# Side-chain swaps in an antibody Fv modelled against a Micrococcales metallopeptidase family protein

## The starting interface

The starting design was an antibody Fv that sat across a helix and a neighbouring strand of its target, a metallopeptidase family protein from Micrococcales. All structures and binding effects were computed rather than measured, and may be mistaken.

Target: MRSRSAAFDDAVLRAVEVCESRWSVSVADIEIGVEEVPPSDPSSWEDSVPLGRAFPADGRHRARMVLYRLPIQTRAHDRVEREALIEHVVRTQLAGLLGRPLDDEDDL

Starting design: VH: QVQLVQSGAEVKKPGASVKVSCKASGYTFTNYYMHWVRQAPGQGLEWMGRINPNSGDTKYAPRLQDRVTMTRDTSTSTVYMELSSLRSEDTAVYYCARTERLTLGYWGQGTTVTVSS VL: DVVMTQSPLSLPVTLGQPASISCKSSQSSSEILGLSGLNWFQQRPGQSPRRLIYWTSNISSGVPDRFSGSGSGTDFTLKISRVEAEDVGVYYCMQITGELVTFGQGTRLEIK

A model of the two together, with the target as the first chain:
């Protein structure tokens, strides 16, 4: 039986792969990570726990995105929902970092 | 089930071109990059490049970029690799390989190309 | 240019004993999830390559759990906990660096 952490990581890799192909882009210059929980200092304008965050590149740092494992696992009720949610988070975060508009047809 | 079936062996003379095909089945052809890797007799693996079957975009190994062309036909789910100005050192088995988890998870059976005068 | 150096290049092993193959890269790979884009392939005589390990330590589907991968930065290791007769072949490491792919020179594993 694969651990939930390994299954989570595989779902992230799969989602990234689909985005690269669908958009003909490379994520080689983007740091992609997973953390258990978001930082404890929530923004005053956020109403709910974030599922992930993206950090654009600056002069010293590569672009970076992070998924928050516990919020995602808590919101999803089973494996199918978890994989769909991971895909959604990866797609939206990468779209933001790559300057792509996001619409429902990009889901396919 | 993912399958990659390549065209048959080729014998060519120096200076000619060769075009090898790789027909894909068992998955959505346009969702995954296709790579080409070659192996000269008794030698290791050499990456040649890759194509995005959705867009047609390519990246080639710098050493080969002036002689290699990769194309695809989405209606037949087939990718092609063409190598021009053949030399004896281009004698090799040529493989197509599809990504899985961003690395080369599925491989074709290989196509032997022999370049001899 | 990325250079991948495997050692040893030839690895005779007694059946049932462990084996270890080293791969060193001249440059760090792409990383995702804190894992290096360093992968391992097996090529049995007369066959196409087969992926064993992806992204440093993930075991490919259908690969026995006696295979494991580890490492970080530029230094990586493939281990076989107990060599079996079907493990005979050539093993290649492969690194993803940006959009480029580079293979090691290969390690030939034989039963002595």
């Amino acid at each position: 039986m694969r651990s939930r952490s390994a299954a989570f990581d595989d779902a992230v890799l799969r989602a990234v792969e689909v985005c690269e192909s669908r958009w003909s882009v490379s994520v080689a210059d983007i740091e992609i990570g997973v953390e258990e929980v978001p930082p404890s200092d929530p923004s005053s304008w956020e109403d709910s726990v974030p599922l992930g965050r993206a950090f654009p590149a600056d002069g010293r740092h590569r672009a970076r995105m992070v998924l928050y494992r516990l919020p995602i696992q808590t919101r999803a009720h089973d494996r199918v929902e978890r994989e769909a949610l991971i895909e959604h988070v990866v797609r939206t975060q990468l779209a933001g970092l790559l300057g792509r508009p996001l619409d429902d047809e990009d889901d396919l | 089930q993912v399958q990659l079936v390549q065209s048959g062996a080729e014998v060519k003379k120096p200076g000619a071109s060769v075009k090898v095909s790789c027909k894909a089945s068992g998955y959505t052809f346009t969702n995954y990059y296709m790579h080409w890797v070659r192996q000269a007799p008794g030698q290791g693996l050499e990456w040649m490049g890759r194509i995005n079957p959705n867009s047609g975009d390519t990246k080639y190994a710098p050493r080969l970029q002036d002689r290699v062309t990769m194309t695809r036909d989405t209606s037949t789910s087939t990718v092609y690799m063409e190598l021009s100005s053949l030399r004896s050192e281009d004698t090799a088995v040529y493989y197509c390989a599809r990504t899985e988890r961003l690395t080369l998870g599925y491989w074709g059976q290989g196509t032997t190309v022999t370049v001899s005068s | 240019d990325v250079v991948m150096t495997q050692s040893p290049l030839s690895l005779p092993v007694t059946l049932g004993q462990p084996a270890s193959i080293s791969c060193k890269s001249s440059q760090s790979s792409s990383e995702i999830l804190g894992l290096s884009g360093l992968n391992w392939f097996q090529q049995r005589p007369g066959q196409s390559p087969r992926r064993l390990i992806y992204w440093t330590s993930n075991i490919s589907s259908g690969v026995p759990d006696r295979f494991s991968g580890s490492g970080s930065g530029t230094d990586f290791t493939l281990k076989i906990s107990r060599v079996e007769a079907e493990d005979v072949g050539v093993y290649y490491c492969m690194q993803i660096t940006g959009e480029l792919v580079t293979f090691g020179q290969g390690t030939r594993l034989e039963i002595k």

Numbering is sequential along each chain. VH CDR-H3 gathered hydrogen bonds around target Glu17, while CDR-H1 and CDR-H2 reached along the helix to Ser21 and the loop residue Ser24. VL CDR-L1 covered a hydrophobic patch around target Leu13 and Ile32. Each variant was compared with the baseline, the best design up to that point.

## VL at the helix and strand

Swapping VL tryptophan 55 to arginine was predicted to be very harmful. The CDR-L2 tryptophan had rested against target Leu13, and the variant could not be placed reliably. A flexible, charged side chain was probably poor cover for that nonpolar surface.

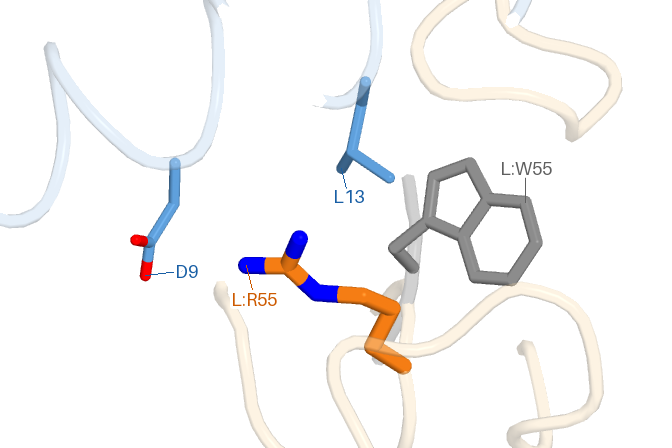
VL tryptophan 55 (gray) to arginine (orange), with target Asp9 and Leu13 (blue). The close-ups each come from a single predicted structure, whose polar contacts are dashed; the discussion ignores those that don't recur across predictions.

The variant with VL leucine 33 to tyrosine scored far below the baseline. Leu33 had nestled among target Asp9, Val12, Leu13, Ile32, Gly33 and Val34, forming a main-chain hydrogen bond with the Ile32 backbone. No dependable binding mode emerged with tyrosine, which may have been too bulky for the space between helix and strand.

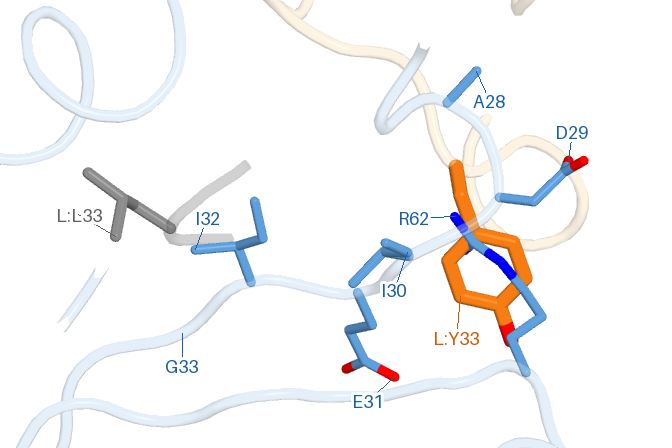
VL leucine 33 to tyrosine, overlaid on the baseline pose, with target Ala28 through Gly33 and Arg62.

Changing VL leucine 33 to tryptophan also made binding much less likely, by the model. Leucine's close fit gave way to an uncertain placement, suggesting that extra hydrophobic surface could not make up for a different shape.

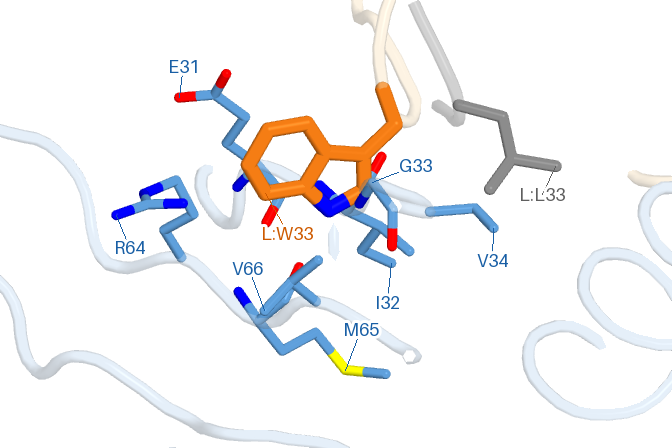
VL leucine 33 to tryptophan, overlaid on the baseline pose, with target Glu31 through Val34 and Arg64 through Val66.

VL leucine 33 to phenylalanine was likewise predicted to be strongly harmful, and the Fv again found no settled position. Phenylalanine has no polar group, so the likeliest problem shared by all three aromatics was a rigid ring in a recess that suited a smaller, branched side chain.

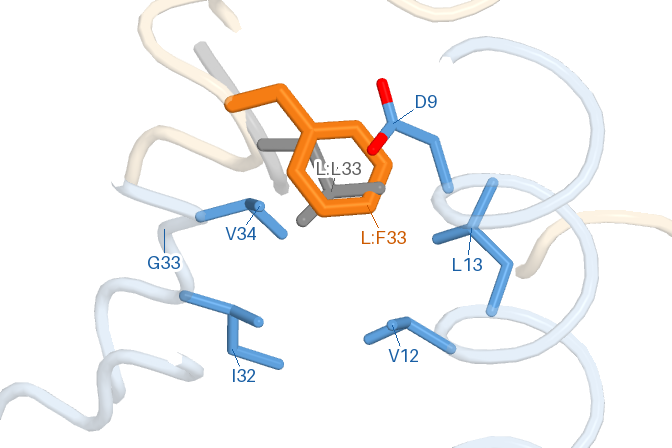
VL leucine 33 to phenylalanine, with target Asp9, Val12, Leu13 and Ile32 through Val34.

In CDR-L3, VL glycine 98 to valine scored far below the baseline. Glycine had only grazed target Ala28, and the variant gave no trustworthy complex, so the contacts explained little. The loop may have needed glycine's small size or backbone freedom. The starting design remained the baseline.

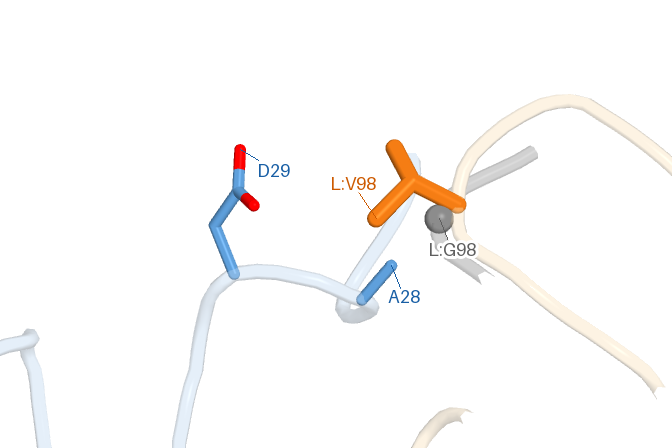
VL glycine 98 to valine, with target Ala28 and Asp29.

## CDR-H1 and CDR-L3

VH tyrosine 32 to histidine was predicted to be helpful and was carried forward. Tyrosine had simply leaned on target Glu17. Histidine kept that contact and added a hydrogen bond to Glu17, while its backbone bonded to target Ser21. The smaller ring, with nitrogens able to donate to a carboxylate, plausibly suited this polar site better.

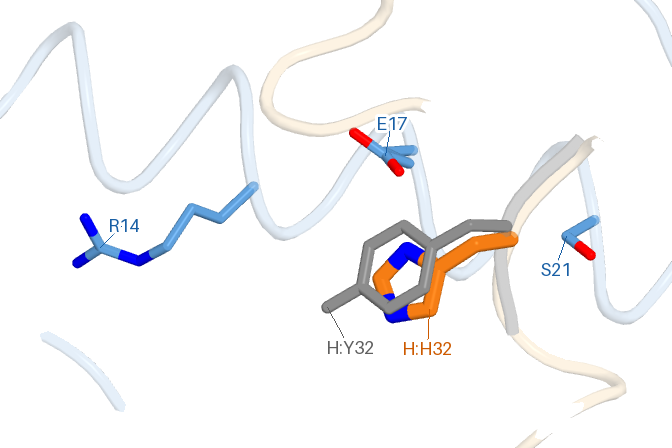
VH tyrosine 32 to histidine, with target Arg14, Glu17 and Ser21.

Adding VL valine 101 to phenylalanine gave a variant that scored above this new baseline and replaced it. Neither residue touched the target consistently, so direct contacts did not account for the gain. Better packing within the Fv was one possibility.

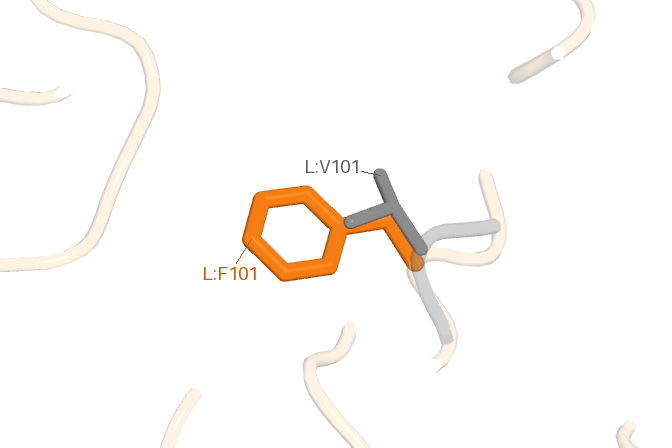
VL valine 101 to phenylalanine, with no target residue near enough to be drawn.

## CDR-H3 on the helix face

VH threonine 99 to arginine was predicted to be harmless but no improvement, and was not kept. Threonine's hydrogen bond to target Glu17 was replaced by packing against that residue and a salt bridge to target Glu20. Nearby, VH Asn52 gained a hydrogen bond to target Ser21, while VH His32 lost its backbone bond to the same serine. These gains and losses may have cancelled.

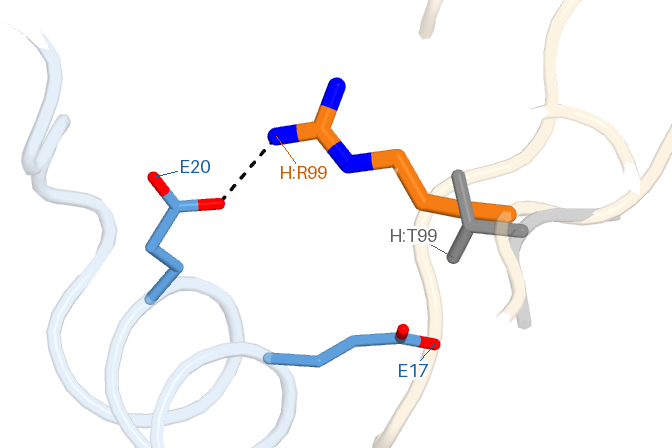
VH threonine 99 to arginine, with target Glu17 and Glu20.

VH glutamate 100 to tyrosine scored about level with the baseline, which stayed unchanged. Both residues only brushed target Glu17, suggesting that this side chain contributed little. The adjacent VH Arg101 gained a hydrogen bond to the target Asp10 backbone and no longer lay near target Arg2, without evident benefit.

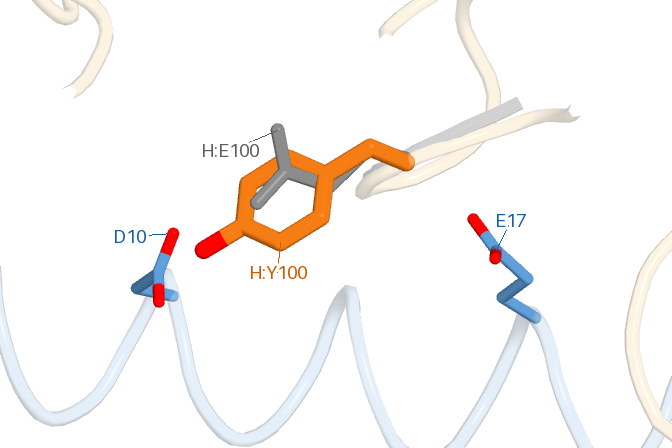
VH glutamate 100 to tyrosine, with target Asp10 and Glu17.

With VH arginine 101 to leucine, the design was more likely to bind, by the model, and became the baseline. Arginine had formed a salt bridge with target Asp10, but had also held its positive charge near target Arg2 and Arg14. Leucine preserved the packing against target Asp10, Leu13 and Arg14, along with the backbone hydrogen bond to Glu17. Relief from repulsion probably outweighed the lost salt bridge. Elsewhere, VL Tyr54 gained a hydrogen bond to target Arg2 and packing against Asp10, while VL Leu33, Trp55 and Glu99 lost contact with target Val34, Leu13 and Ser26, respectively.

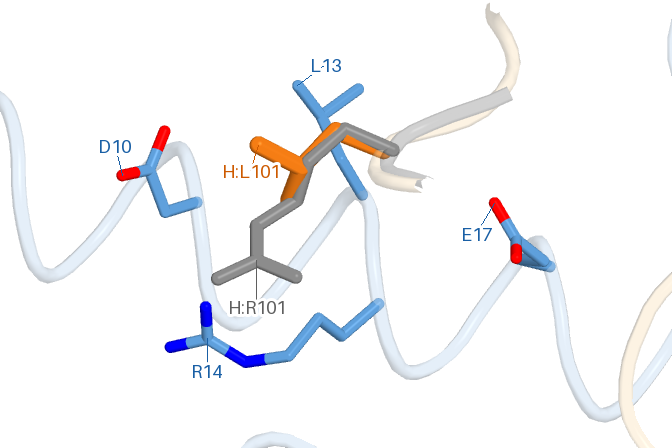
VH arginine 101 to leucine, with target Asp10, Leu13, Arg14 and Glu17.

## CDR-L1 at the hydrophobic patch

VL isoleucine 32 to glutamate scored far below the baseline and was dropped. Isoleucine had lain against target Leu13 and Ile32, whereas glutamate scarcely reached target Glu31. The Fv shifted and picked up other contacts, including VL Trp55 with target Leu13, but CDR-H1 lost interactions with target Val18, Ser21 and Arg22. A carboxylate was presumably costly to bury on a hydrophobic patch, especially beside another acid.

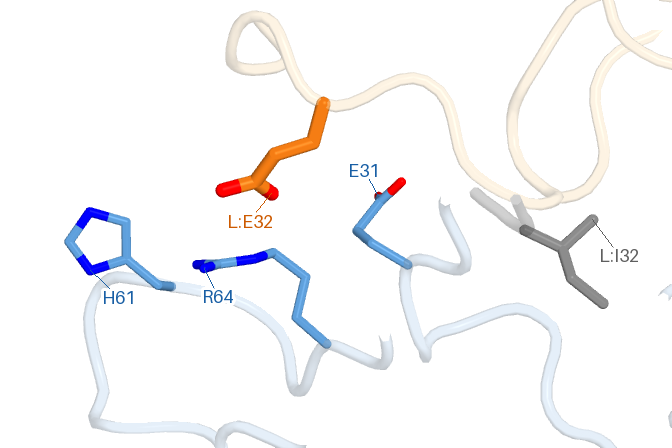
VL isoleucine 32 to glutamate, with the baseline overlaid on the variant's pose, beside target Glu31, His61 and Arg64.

## CDR-H2 and CDR-H1 near target Arg22

Swapping VH asparagine 54 to tyrosine left binding about as likely as before, by the model, and was not adopted. A hydrogen bond to the backbone of target Arg22 was traded for packing against the same residue, apparently an even exchange.

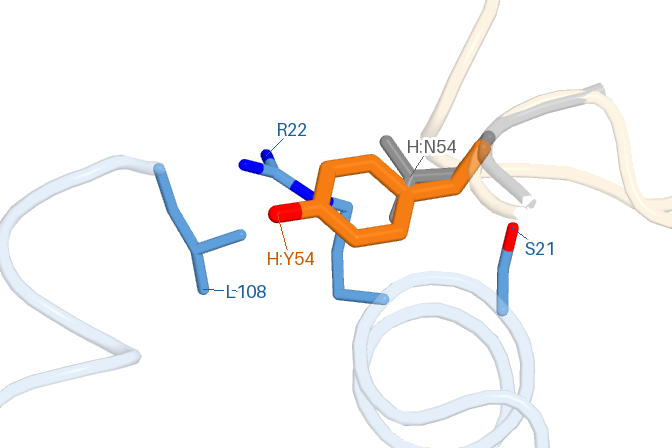
VH asparagine 54 to tyrosine, with target Ser21, Arg22 and Leu108.

VH asparagine 31 to glutamine was predicted to be harmless, with no gain to carry forward. The longer amide still touched target Val18 but gave up asparagine's hydrogen bond to Arg22, while several contacts elsewhere came and went. That bond therefore seemed dispensable.

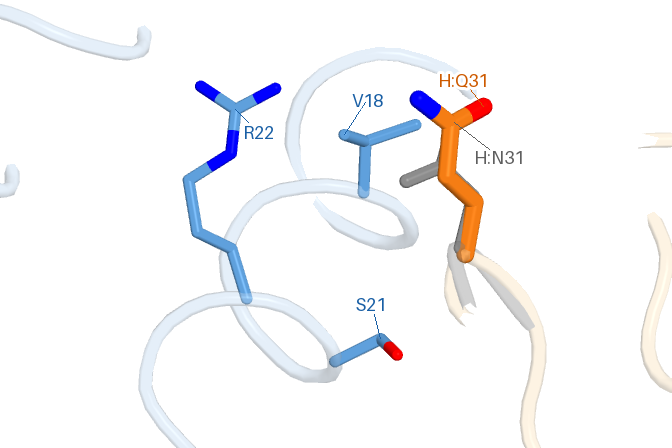
VH asparagine 31 to glutamine, with target Val18, Ser21 and Arg22.

VH asparagine 31 to aspartate also scored on a par with the baseline, so asparagine stayed. Aspartate kept the contact with target Val18 and turned the Arg22 hydrogen bond into a salt bridge. Neither this nor new contacts elsewhere with target Val16, Ser24 and Val25 brought an advantage. The cost of stripping water from the charges may have offset their attraction.

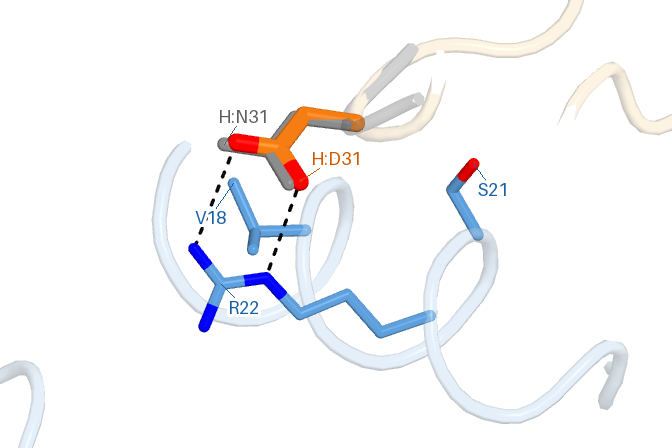
VH asparagine 31 to aspartate, with target Val18, Ser21 and Arg22.

## CDR-H3 around target Glu17

VH threonine 99 to glutamine was predicted to be very harmful and was set aside. Threonine had hydrogen-bonded to target Glu17, and with glutamine the complex could not be modelled with confidence. Size alone was an unlikely cause, since arginine had been tolerated on an earlier baseline. Both longer residues may have forfeited threonine's bond, with only arginine compensating through a salt bridge.

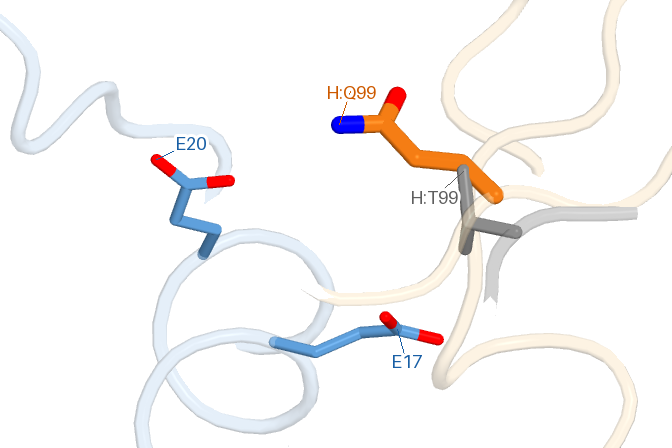
VH threonine 99 to glutamine, overlaid on the baseline pose, with target Glu17 and Glu20.

VH glutamate 100 to histidine scored about the same as the baseline and was not retained. Like glutamate and tyrosine, histidine made only glancing contact with target Glu17, consistent with a permissive position. Added packing by VH Asn52 against target Ser24 and VL Glu99 against target Ser26 made no apparent difference.

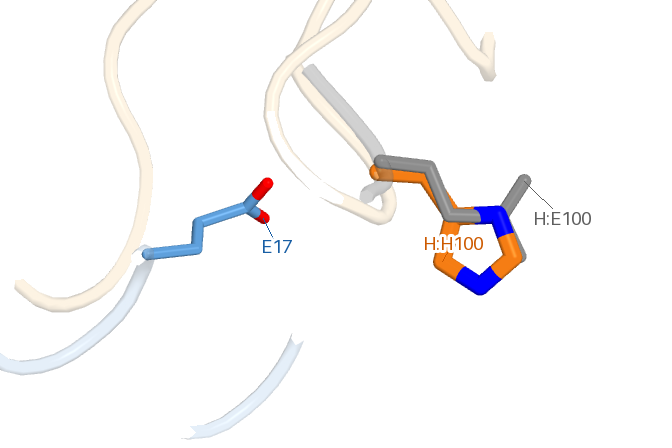
VH glutamate 100 to histidine, with target Glu17.

## The interface as a whole

The best design combined VH tyrosine 32 to histidine, VL valine 101 to phenylalanine and VH arginine 101 to leucine. It scored far above the start, and its interface was predicted with confidence.

Best design: VH: QVQLVQSGAEVKKPGASVKVSCKASGYTFTNHYMHWVRQAPGQGLEWMGRINPNSGDTKYAPRLQDRVTMTRDTSTSTVYMELSSLRSEDTAVYYCARTELLTLGYWGQGTTVTVSS VL: DVVMTQSPLSLPVTLGQPASISCKSSQSSSEILGLSGLNWFQQRPGQSPRRLIYWTSNISSGVPDRFSGSGSGTDFTLKISRVEAEDVGVYYCMQITGELFTFGQGTRLEIK

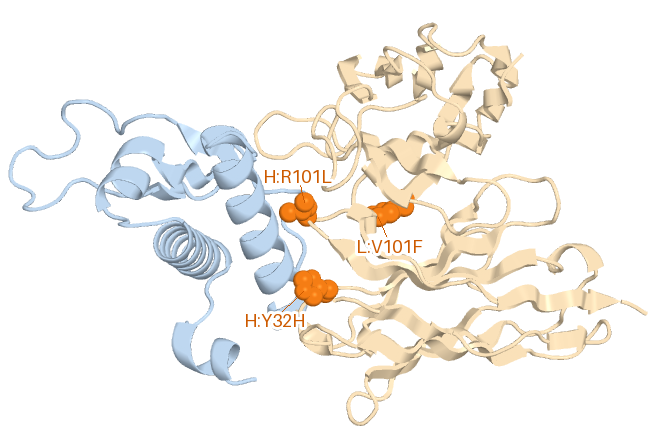
The final complex, with the target pale blue, the Fv pale orange and the side chains that differ from the start as orange spheres.

The predictions favored a binder that covered the hydrophobic patch around target Leu13 and Ile32 while surrounding Glu17 with hydrogen-bond donors. The patch was best served by branched aliphatic residues at VL 32 and 33, with tryptophan preferred over arginine at VL 55. Glu17 was well matched by histidine at VH 32, threonine at VH 99 and the backbone of VH 101 and 102. Uncharged leucine suited VH 101, near the target's arginines, and phenylalanine was favored at VL 101 despite having no steady target contact.

VH 31, 54 and 100 accepted the swaps tried without benefit, even when a salt bridge was added. The changes to avoid, by the model, were aromatic rings at VL 33, glutamate at VL 32, arginine at VL 55, valine in place of VL Gly98 and glutamine at VH 99.